# Mutating a minibinder against a Capnocytophaga lipoprotein

The target is the substrate import-associated zinc metallohydrolase lipoprotein of Capnocytophaga, or possibly one domain of it.

Target sequence: MNKITYICVALSVALFSCNKKETLDPQSVIHDDTDTPTALDTYIRNEYINPYNIEVNYKYVDVNYEMGRYLYPPTESKVQPFLEMIKDVWLGAYQQVAGTTFVSQVAPRQISLIGGRNLDPQRNPETYLFEETLGQADNGAKITIARVDYYDPAHPDEANIRHIIHTIQHEYCHIINQHKPFAPEFGKITPDDYSSSWHGKTTAQANALGFITNYAAANPFEDFAEMTSHMLMKSKAQWDAALNAMPEKGKVALKKKEAFIVEYFRAEWGIDFYQLQRVAYQRMQNYL

Starting binder, 88 residues: MVLTATVNLKRDADLTEEEAREAEDKVIAIIAAIIDGFAAAFPGRRFRRRLGREESTEPGENDDGEPITIVVVNWVLRLTLLSPDEPN

Modelled complex:
Amino acid sequence: MNKITYICVALSVALFSCNKKETLDPQSVIHDDTDTPTALDTYIRNEYINPYNIEVNYKYVDVNYEMGRYLYPPTESKVQPFLEMIKDVWLGAYQQVAGTTFVSQVAPRQISLIGGRNLDPQRNPETYLFEETLGQADNGAKITIARVDYYDPAHPDEANIRHIIHTIQHEYCHIINQHKPFAPEFGKITPDDYSSSWHGKTTAQANALGFITNYAAANPFEDFAEMTSHMLMKSKAQWDAALNAMPEKGKVALKKKEAFIVEYFRAEWGIDFYQLQRVAYQRMQNYL
Amino acid sequence: MVLTATVNLKRDADLTEEEAREAEDKVIAIIAAIIDGFAAAFPGRRFRRRLGREESTEPGENDDGEPITIVVVNWVLRLTLLSPDEPN
Repeated sequence: MNKITYICVALSVALFSCNKKETLDPQSVIHDDTDTPTALDTYIRNEYINPYNIEVNYKYVDVNYEMGRYLYPPTESKVQPFLEMIKDVWLGAYQQVAGTTFVSQVAPRQISLIGGRNLDPQRNPETYLFEETLGQADNGAKITIARVDYYDPAHPDEANIRHIIHTIQHEYCHIINQHKPFAPEFGKITPDDYSSSWHGKTTAQANALGFITNYAAANPFEDFAEMTSHMLMKSKAQWDAALNAMPEKGKVALKKKEAFIVEYFRAEWGIDFYQLQRVAYQRMQNYL
Repeated sequence: MVLTATVNLKRDADLTEEEAREAEDKVIAIIAAIIDGFAAAFPGRRFRRRLGREESTEPGENDDGEPITIVVVNWVLRLTLLSPDEPN
């Protein structure tokens, strides 16, 4: 099969000598103008704003997230199916296990939706390619969620859905920790192996050192969030099997970290973490 | 001053995920180059940037004349020089 790809570029410049820009040609792709409320805006009000006080920004990218990045808003028709999925898998799991009060008290105040990948503007020095970063939680108030345009409920892509859910569970863990910090003793389980050079580790190398991923080796806060997100995406049996396949030193360290996380959720929040794991895993499976 | 750049990507709908990602990465590299050129043309100036992307499909033909589905992606970059009094 012959595959076709064309890229065409057109530039135009509009010069204005006055202070007012009232006749700028609006672009159907750029959402700078106030739009008439839609069924999507009604859905967001009823399912996110009213029950949880969560605002959803799908129309434009915040200036702070545009610094050095190439972000664009999602395709509007894809937003509601995406919000339905993450509401069920993420917010629904916590609500079922921890109750409505927990979710409304610990939810982010804003979710910002990005249509594509959240690419690091600094290219990989070896491959010279853009690399995707994990999402961002900003001041404990805002989560940025990427890859909204990649979600199609009629044609689910398991790897993409797992990436999205992993990102959300990871960033939400930071918000949970910002409300109630975990004890610094967590960082003492693998104290000598946290490194700014985490990019250079393979998954197998990270596991041998007691990190679930290479990114977990960045610092204790990312370690805790990576552990939490990865546990919530597996059944207990799958998680145990993954640890049992690792070198003994890494397995022992990860089991200590697991126990610490389980105790943190119990002691600080009254949450049975294994129940949360079971519910979150099952809800995600419905969308794969 | 407002610079608008439109990048149109047309591709076979049957690209693998990796092939589609590579095509989008080329568009992102073009957008990055346009932003860098704009910044270099107006050193020390602040500017706002907005980026949008829309996707649709249309019928087409491959090089053998066989019917295929074409994915049409329209990217719009808008760069606006800010006056001294404008917020970020």

In the starting model, the binder's first strand pairs with the target's N-terminal strand, forming backbone hydrogen bonds from target I4 to A14. The binder's helix lies against target Y70 and R117, while its second and third strands reach target V29, I30, D32 and Y72.

All structures here are computed, so every effect on binding is a prediction rather than a measurement. Each trial mutates the baseline, the best design so far, and is compared with it.

## Trial 1: D12E and A32D

Binder D12, in the first strand, rests against target K3 and forms a backbone hydrogen bond with target I4. Binder A32, in the helix, touches target Y70. The double mutant is predicted to bind worse and is dropped.

It cannot be placed reliably on the target, so its contacts are unknown. Putting a charge against an aromatic ring may be costly, but either mutation could be responsible.

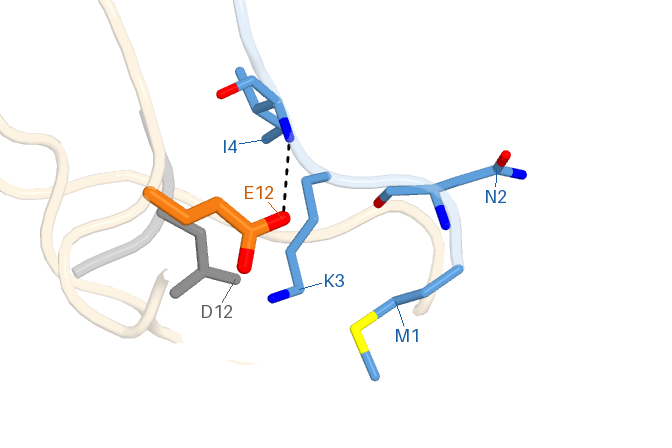
D12E near target M1, N2, K3 and I4, with the old side chain gray, the new one orange and target residues blue. The close-ups each come from a single predicted structure, whose polar contacts are dashed; the text counts only contacts that most of the models share.

## Trial 2: T6M and R49E

Binder T6 pairs through its backbone with target A10, and R49, in the binder's second strand, hydrogen-bonds to the backbone of target E66. The calculation disfavors the pair, and the baseline stays.

No dependable binding geometry emerges. Glutamate cannot donate hydrogen bonds as arginine does and might repel target E66, though its effect is not separated from that of T6M.

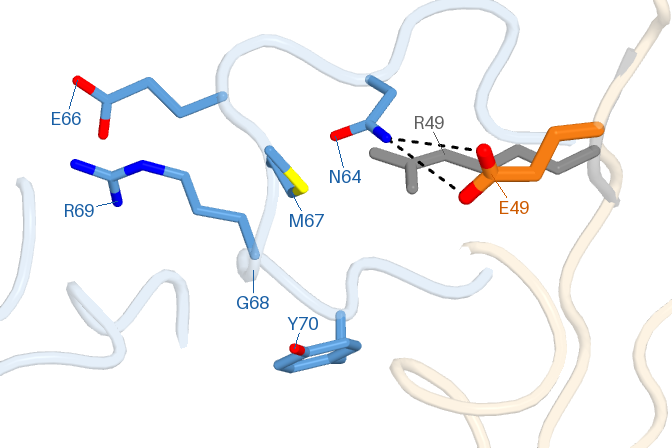
R49E beside target N64 and the stretch from E66 to Y70.

## Trial 3: E24D and R50K

On the binder's helix, E24 only grazes target Y72, R117 and Y150. On its second strand, R50 lies against target I30 and forms a salt bridge with target D32. Predicted affinity falls, so neither mutation is kept.

Binder K50 retains both of arginine's contacts, and D24 brushes only target Y72. Elsewhere, binder R21 gains contact with target Y150, while binder I30 loses target V9. These small differences do not clearly explain why two charge-preserving mutations fare worse.

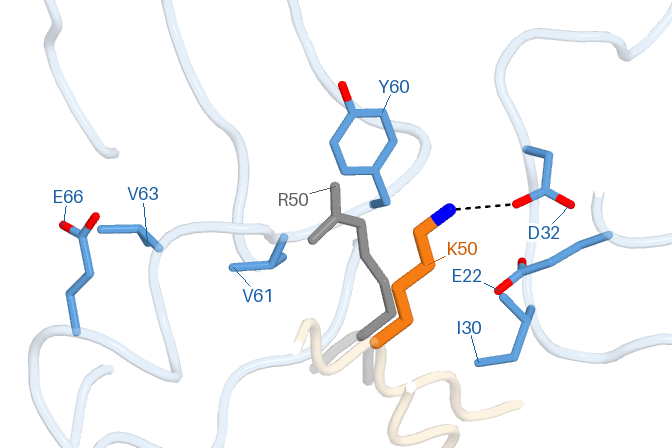
R50K among target residues including I30, D32, Y60 and E66.

## Trial 4: L51A and R53V

Both mutations are in the binder's second strand. L51 sits against target Y70 and Y72, while R53 touches target Y72 and forms a salt bridge with target D149. The variant is predicted to bind far worse and is discarded.

The model finds no convincing placement for it. The smaller side chains probably give up both nonpolar packing around target Y72 and a charge pair, but the share of each is unknown.

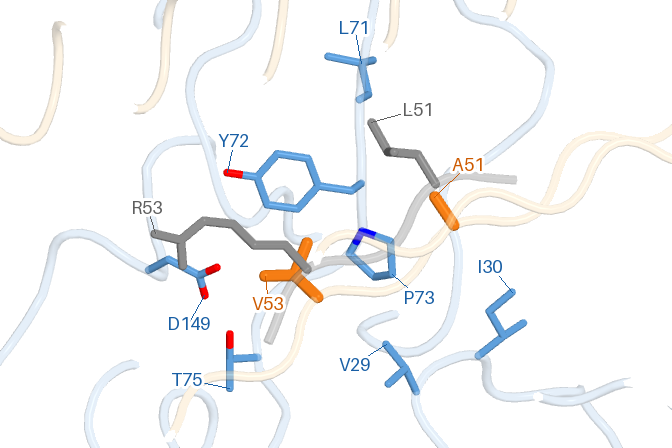
L51A and R53V with nearby target residues, including Y72, P73 and D149.

## Trial 5: V2L

Binder V2, at the start of the first strand, makes a backbone hydrogen bond with target A14 and touches target L24. Leucine here is expected to reduce affinity, and valine stays.

The resulting complex is too uncertain to read contacts from. Valine's β-branched side chain suits a strand better than leucine's, so the mutation may loosen this end of the pairing.

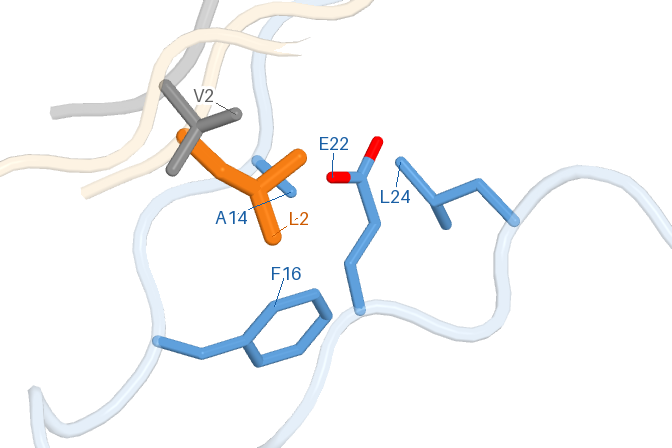
V2L near target A14, F16, E22 and L24.

## Trial 6: E19Y

Binder E19, in the helix, forms a salt bridge with target K3. With tyrosine, predicted affinity is about the same, and the baseline is retained.

The new ring lies against target K3, while binder D12 loses its packing and D14 its backbone hydrogen bond with that lysine. Binder R21 picks up target Y150. The new packing may offset the losses, which suggests that the salt bridge is replaceable.

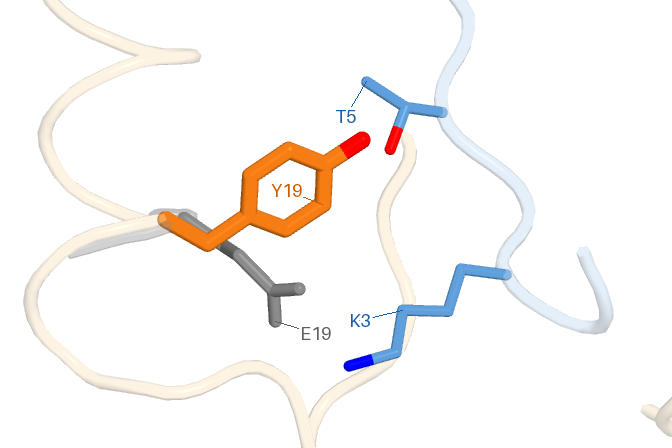
E19Y beside target K3 and T5.

## Trial 7: V2L and E54D

V2L again replaces the binder valine next to target A14 and L24. Binder E54, in the second strand, hydrogen-bonds to target S28 and touches target V29. The combination is far inferior by the score and is set aside.

Its position on the target is unresolved. Because the drop exceeds that of V2L alone, E54D appears to add harm in this background, perhaps because aspartate is too short to keep glutamate's contacts.

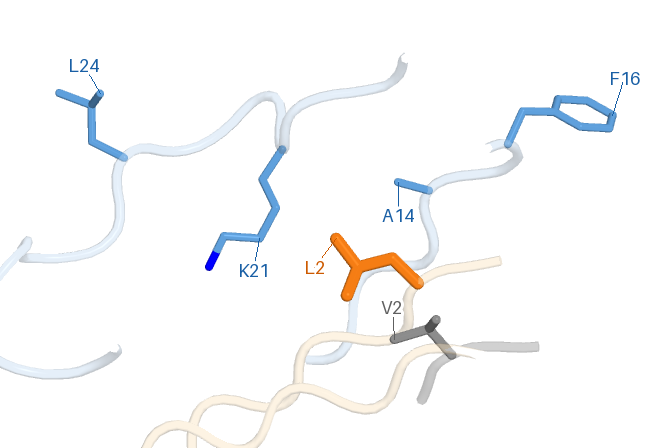
V2L with target A14, F16, K21 and L24.

## Trial 8: D12I and D25R

Binder D12 meets target K3 and I4, and D25, in the binder's helix, forms a salt bridge with target R117. The mutant is predicted to bind worse and is not carried forward.

There is no trustworthy model of its interface. Arginine at position 25 could turn an attraction into a repulsion. Both trials that replace D12 fare worse, but each includes a second mutation, so neither shows that aspartate is required.

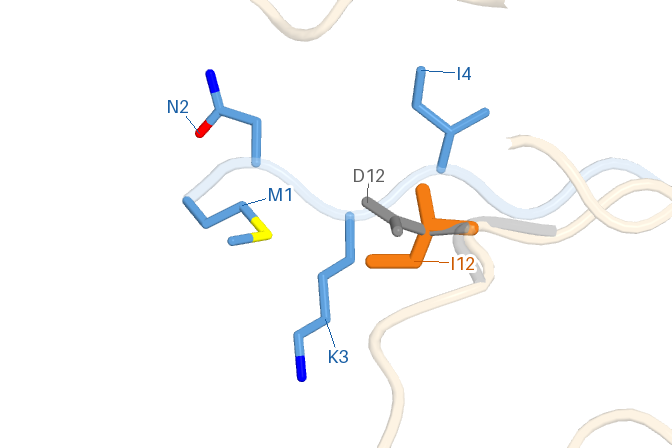
D12I near target M1, N2, K3 and I4, with the variant laid onto the earlier design's pose.

## Trial 9: T6I and K10Y

In the binder's first strand, T6 and K10 make backbone hydrogen bonds with target A10 and Y6, respectively. The calculation disfavors this variant, leaving the baseline in place.

Both bonds survive. Binder I6 adds packing with target P26, and binder Y10 with target Y6 and C8. However, binder L9 loses target I7, binder D14 loses its bond to target K3, and several helix contacts rearrange. The added bulk may disturb neighboring interactions more than it contributes.

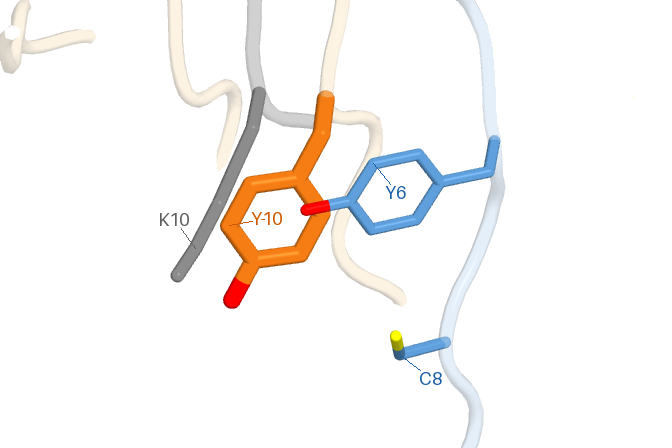
K10Y alongside target Y6 and C8.

## Trial 10: E55D

Binder E55, in the second strand, has no consistent contact with the target. With aspartate, predicted affinity rises, and this design becomes the baseline.

The binder shifts on the target. D55 now rests against target E76 and forms hydrogen bonds involving each residue's backbone, despite their like charges. Binder R21 and D25 leave target R117, removing a likely repulsion and a salt bridge, respectively. Binder E17 gains a salt bridge with target K78, although binder R21 and E24 approach like charges at target K78 and D149. The shorter side chain may fit the target backbone better, but the gain could also come from the wider rearrangement.

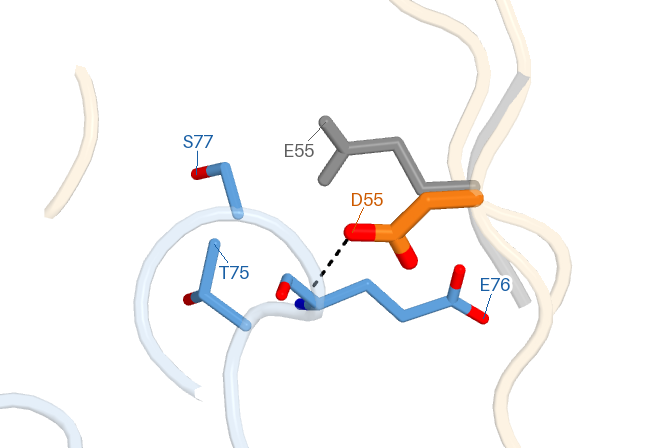
E55D near target T75, E76 and S77, with the old binder laid onto the new pose.

## Trial 11: L15G and D36E

Binder L15, in a loop, touches target K3. In the shifted complex, D36 on the binder's helix lies against target R69 and forms a salt bridge with it. The variant is predicted to bind about as well as the baseline and is not adopted.

Binder G15 has no stable contact, and E36 merely skims target Y65 and Y70. Binder D14 also loses its bond to target K3, and binder I35 parts from target R69. These contacts may contribute little, since their loss has no clear cost.

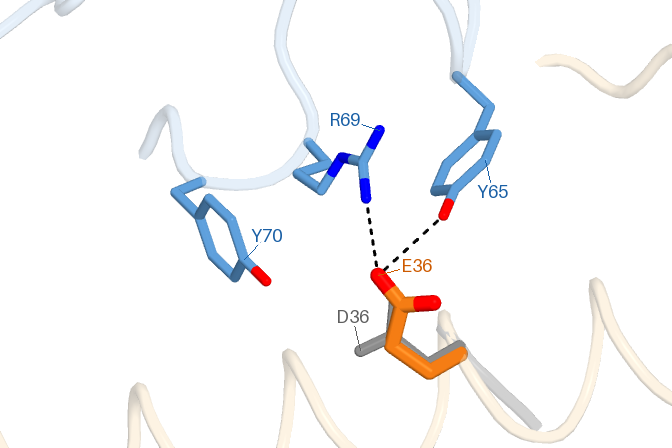
D36E near target Y65, R69 and Y70.

## Trial 12: R11Y and R49V

Binder R11, in the first strand, touches target T5. Binder R49 now pairs through its backbone with target V63, contacts target V63 and R69, and hydrogen-bonds to the backbone of target L71. The double mutant is superior by the score, so both mutations join E55D in the baseline.

Binder Y11 still touches target T5, while V49 keeps the backbone pairing and settles against target Y65. Binder D36 gains a hydrogen bond to target Y70, binder R48 engages target D62, and binder I35 loses target R69. Valine plausibly supports the strand and removes a positive charge beside target R69, but neither mutation is tested alone.

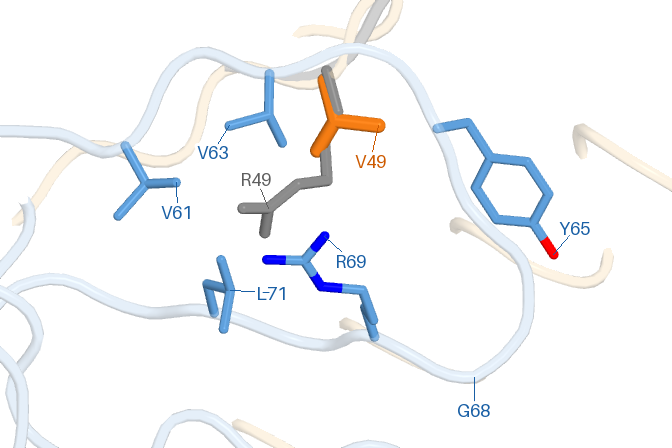
R49V among target V61, V63, Y65, G68, R69 and L71.

## Trial 13: T6I and N74R

Binder T6 pairs with target A10, while N74, in the binder's third strand, has no persistent target contact. Predicted affinity is essentially unchanged, and neither mutation is kept.

Binder I6 preserves the backbone bond, and R74 makes only glancing contact with target V29 and I30. Neither side chain seems to add a useful interaction.

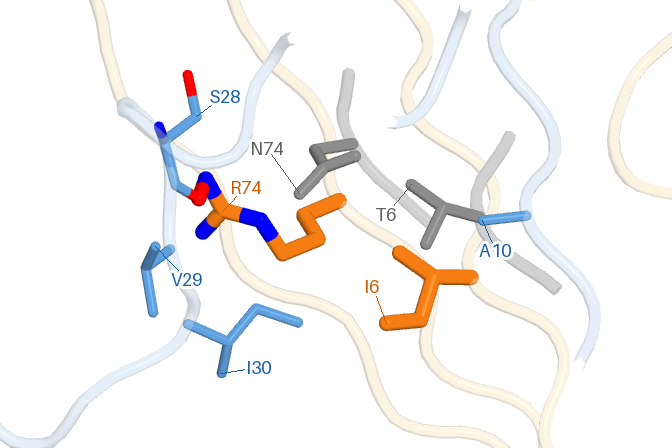
T6I and N74R with target A10, S28, V29 and I30.

## Trial 14: N8T

Binder N8, in the first strand, shares a backbone hydrogen bond with target C8. Threonine is about equal by the score, so asparagine remains.

The bond persists, as is reasonable for an interaction that does not use the side chain. Binder Y11 loses target T5 and binder D55 regains a backbone hydrogen bond to target E76, with no evident net effect.

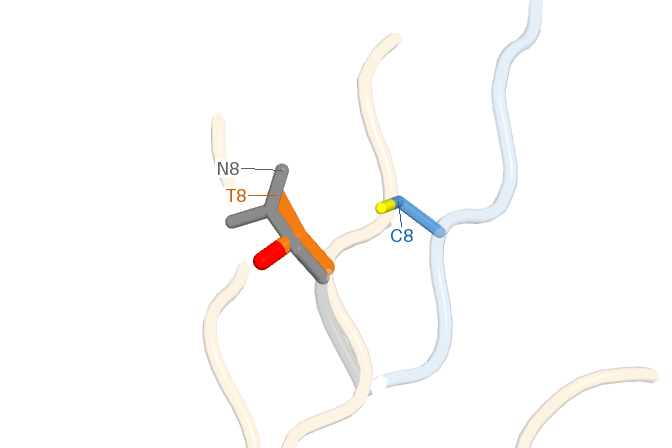
N8T opposite target C8.

## Trial 15: A32N

Binder A32 lies in the helix against target Y70. Asparagine is expected to enhance affinity, and it enters the baseline.

N32 touches the same tyrosine and no new contact appears, so the contacts do not explain the gain. A neutral amide may cover more of the ring than a methyl group without the cost of burying a charge. That would fit the A32D result, although that trial also carries D12E and precedes the binder's shift.

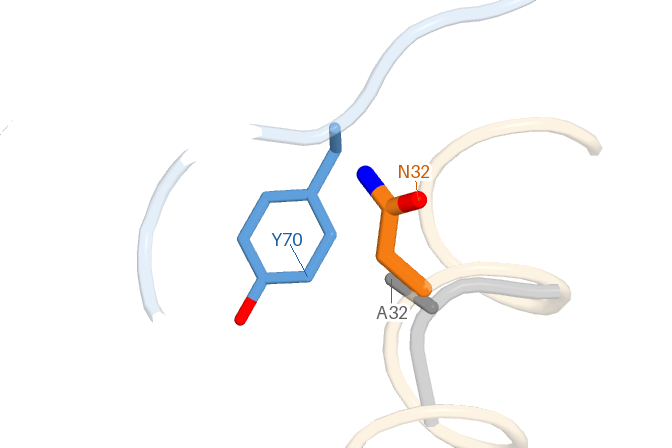
A32N next to target Y70.

## The design with R11Y, A32N, R49V and E55D

The best design overall carries these four mutations. It is predicted to bind far better than the starting binder, and its interface is modelled with confidence.

Final binder: MVLTATVNLKYDADLTEEEAREAEDKVIAIINAIIDGFAAAFPGRRFRVRLGREDSTEPGENDDGEPITIVVVNWVLRLTLLSPDEPN

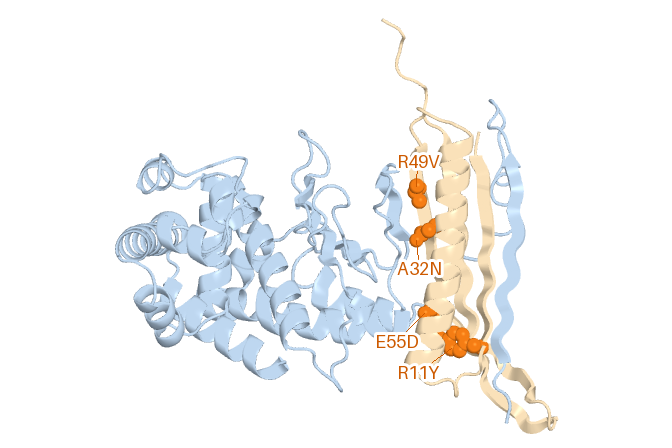
The whole final complex, with the target pale blue, the binder pale orange and the mutated side chains as orange spheres.

## What this target wants from a binder

The predictions favor backbone pairing in two places: binder positions 2 to 12 with target A14 to I4, and binder positions 47 to 53 with target Y65 to K59. In the first strand, valine is preferred to leucine at position 2, and nonpolar binder L3, A5, V7 and L9 meet nonpolar target side chains. In the second, the favored design has valine at 49 against target Y65 (introduced together with tyrosine at 11), leucine at 51 against target Y72 and P73, and arginine at 53 along target P73 to T75. Binder R48 and R50 form salt bridges with target D62, and a short aspartate at 55 bonds to the backbone of target E76.

On the binder's helix, the predictions favor neutral asparagine at 32 against target Y70, flanked by nonpolar I28 and I35 on target Y72 and Y65. They disfavor shrinking binder positions 51 and 53 together, and shortening E54 alongside V2L. Acidic residues at binder positions 32 and 49 also warrant caution, though that evidence comes only from double mutants of the starting design.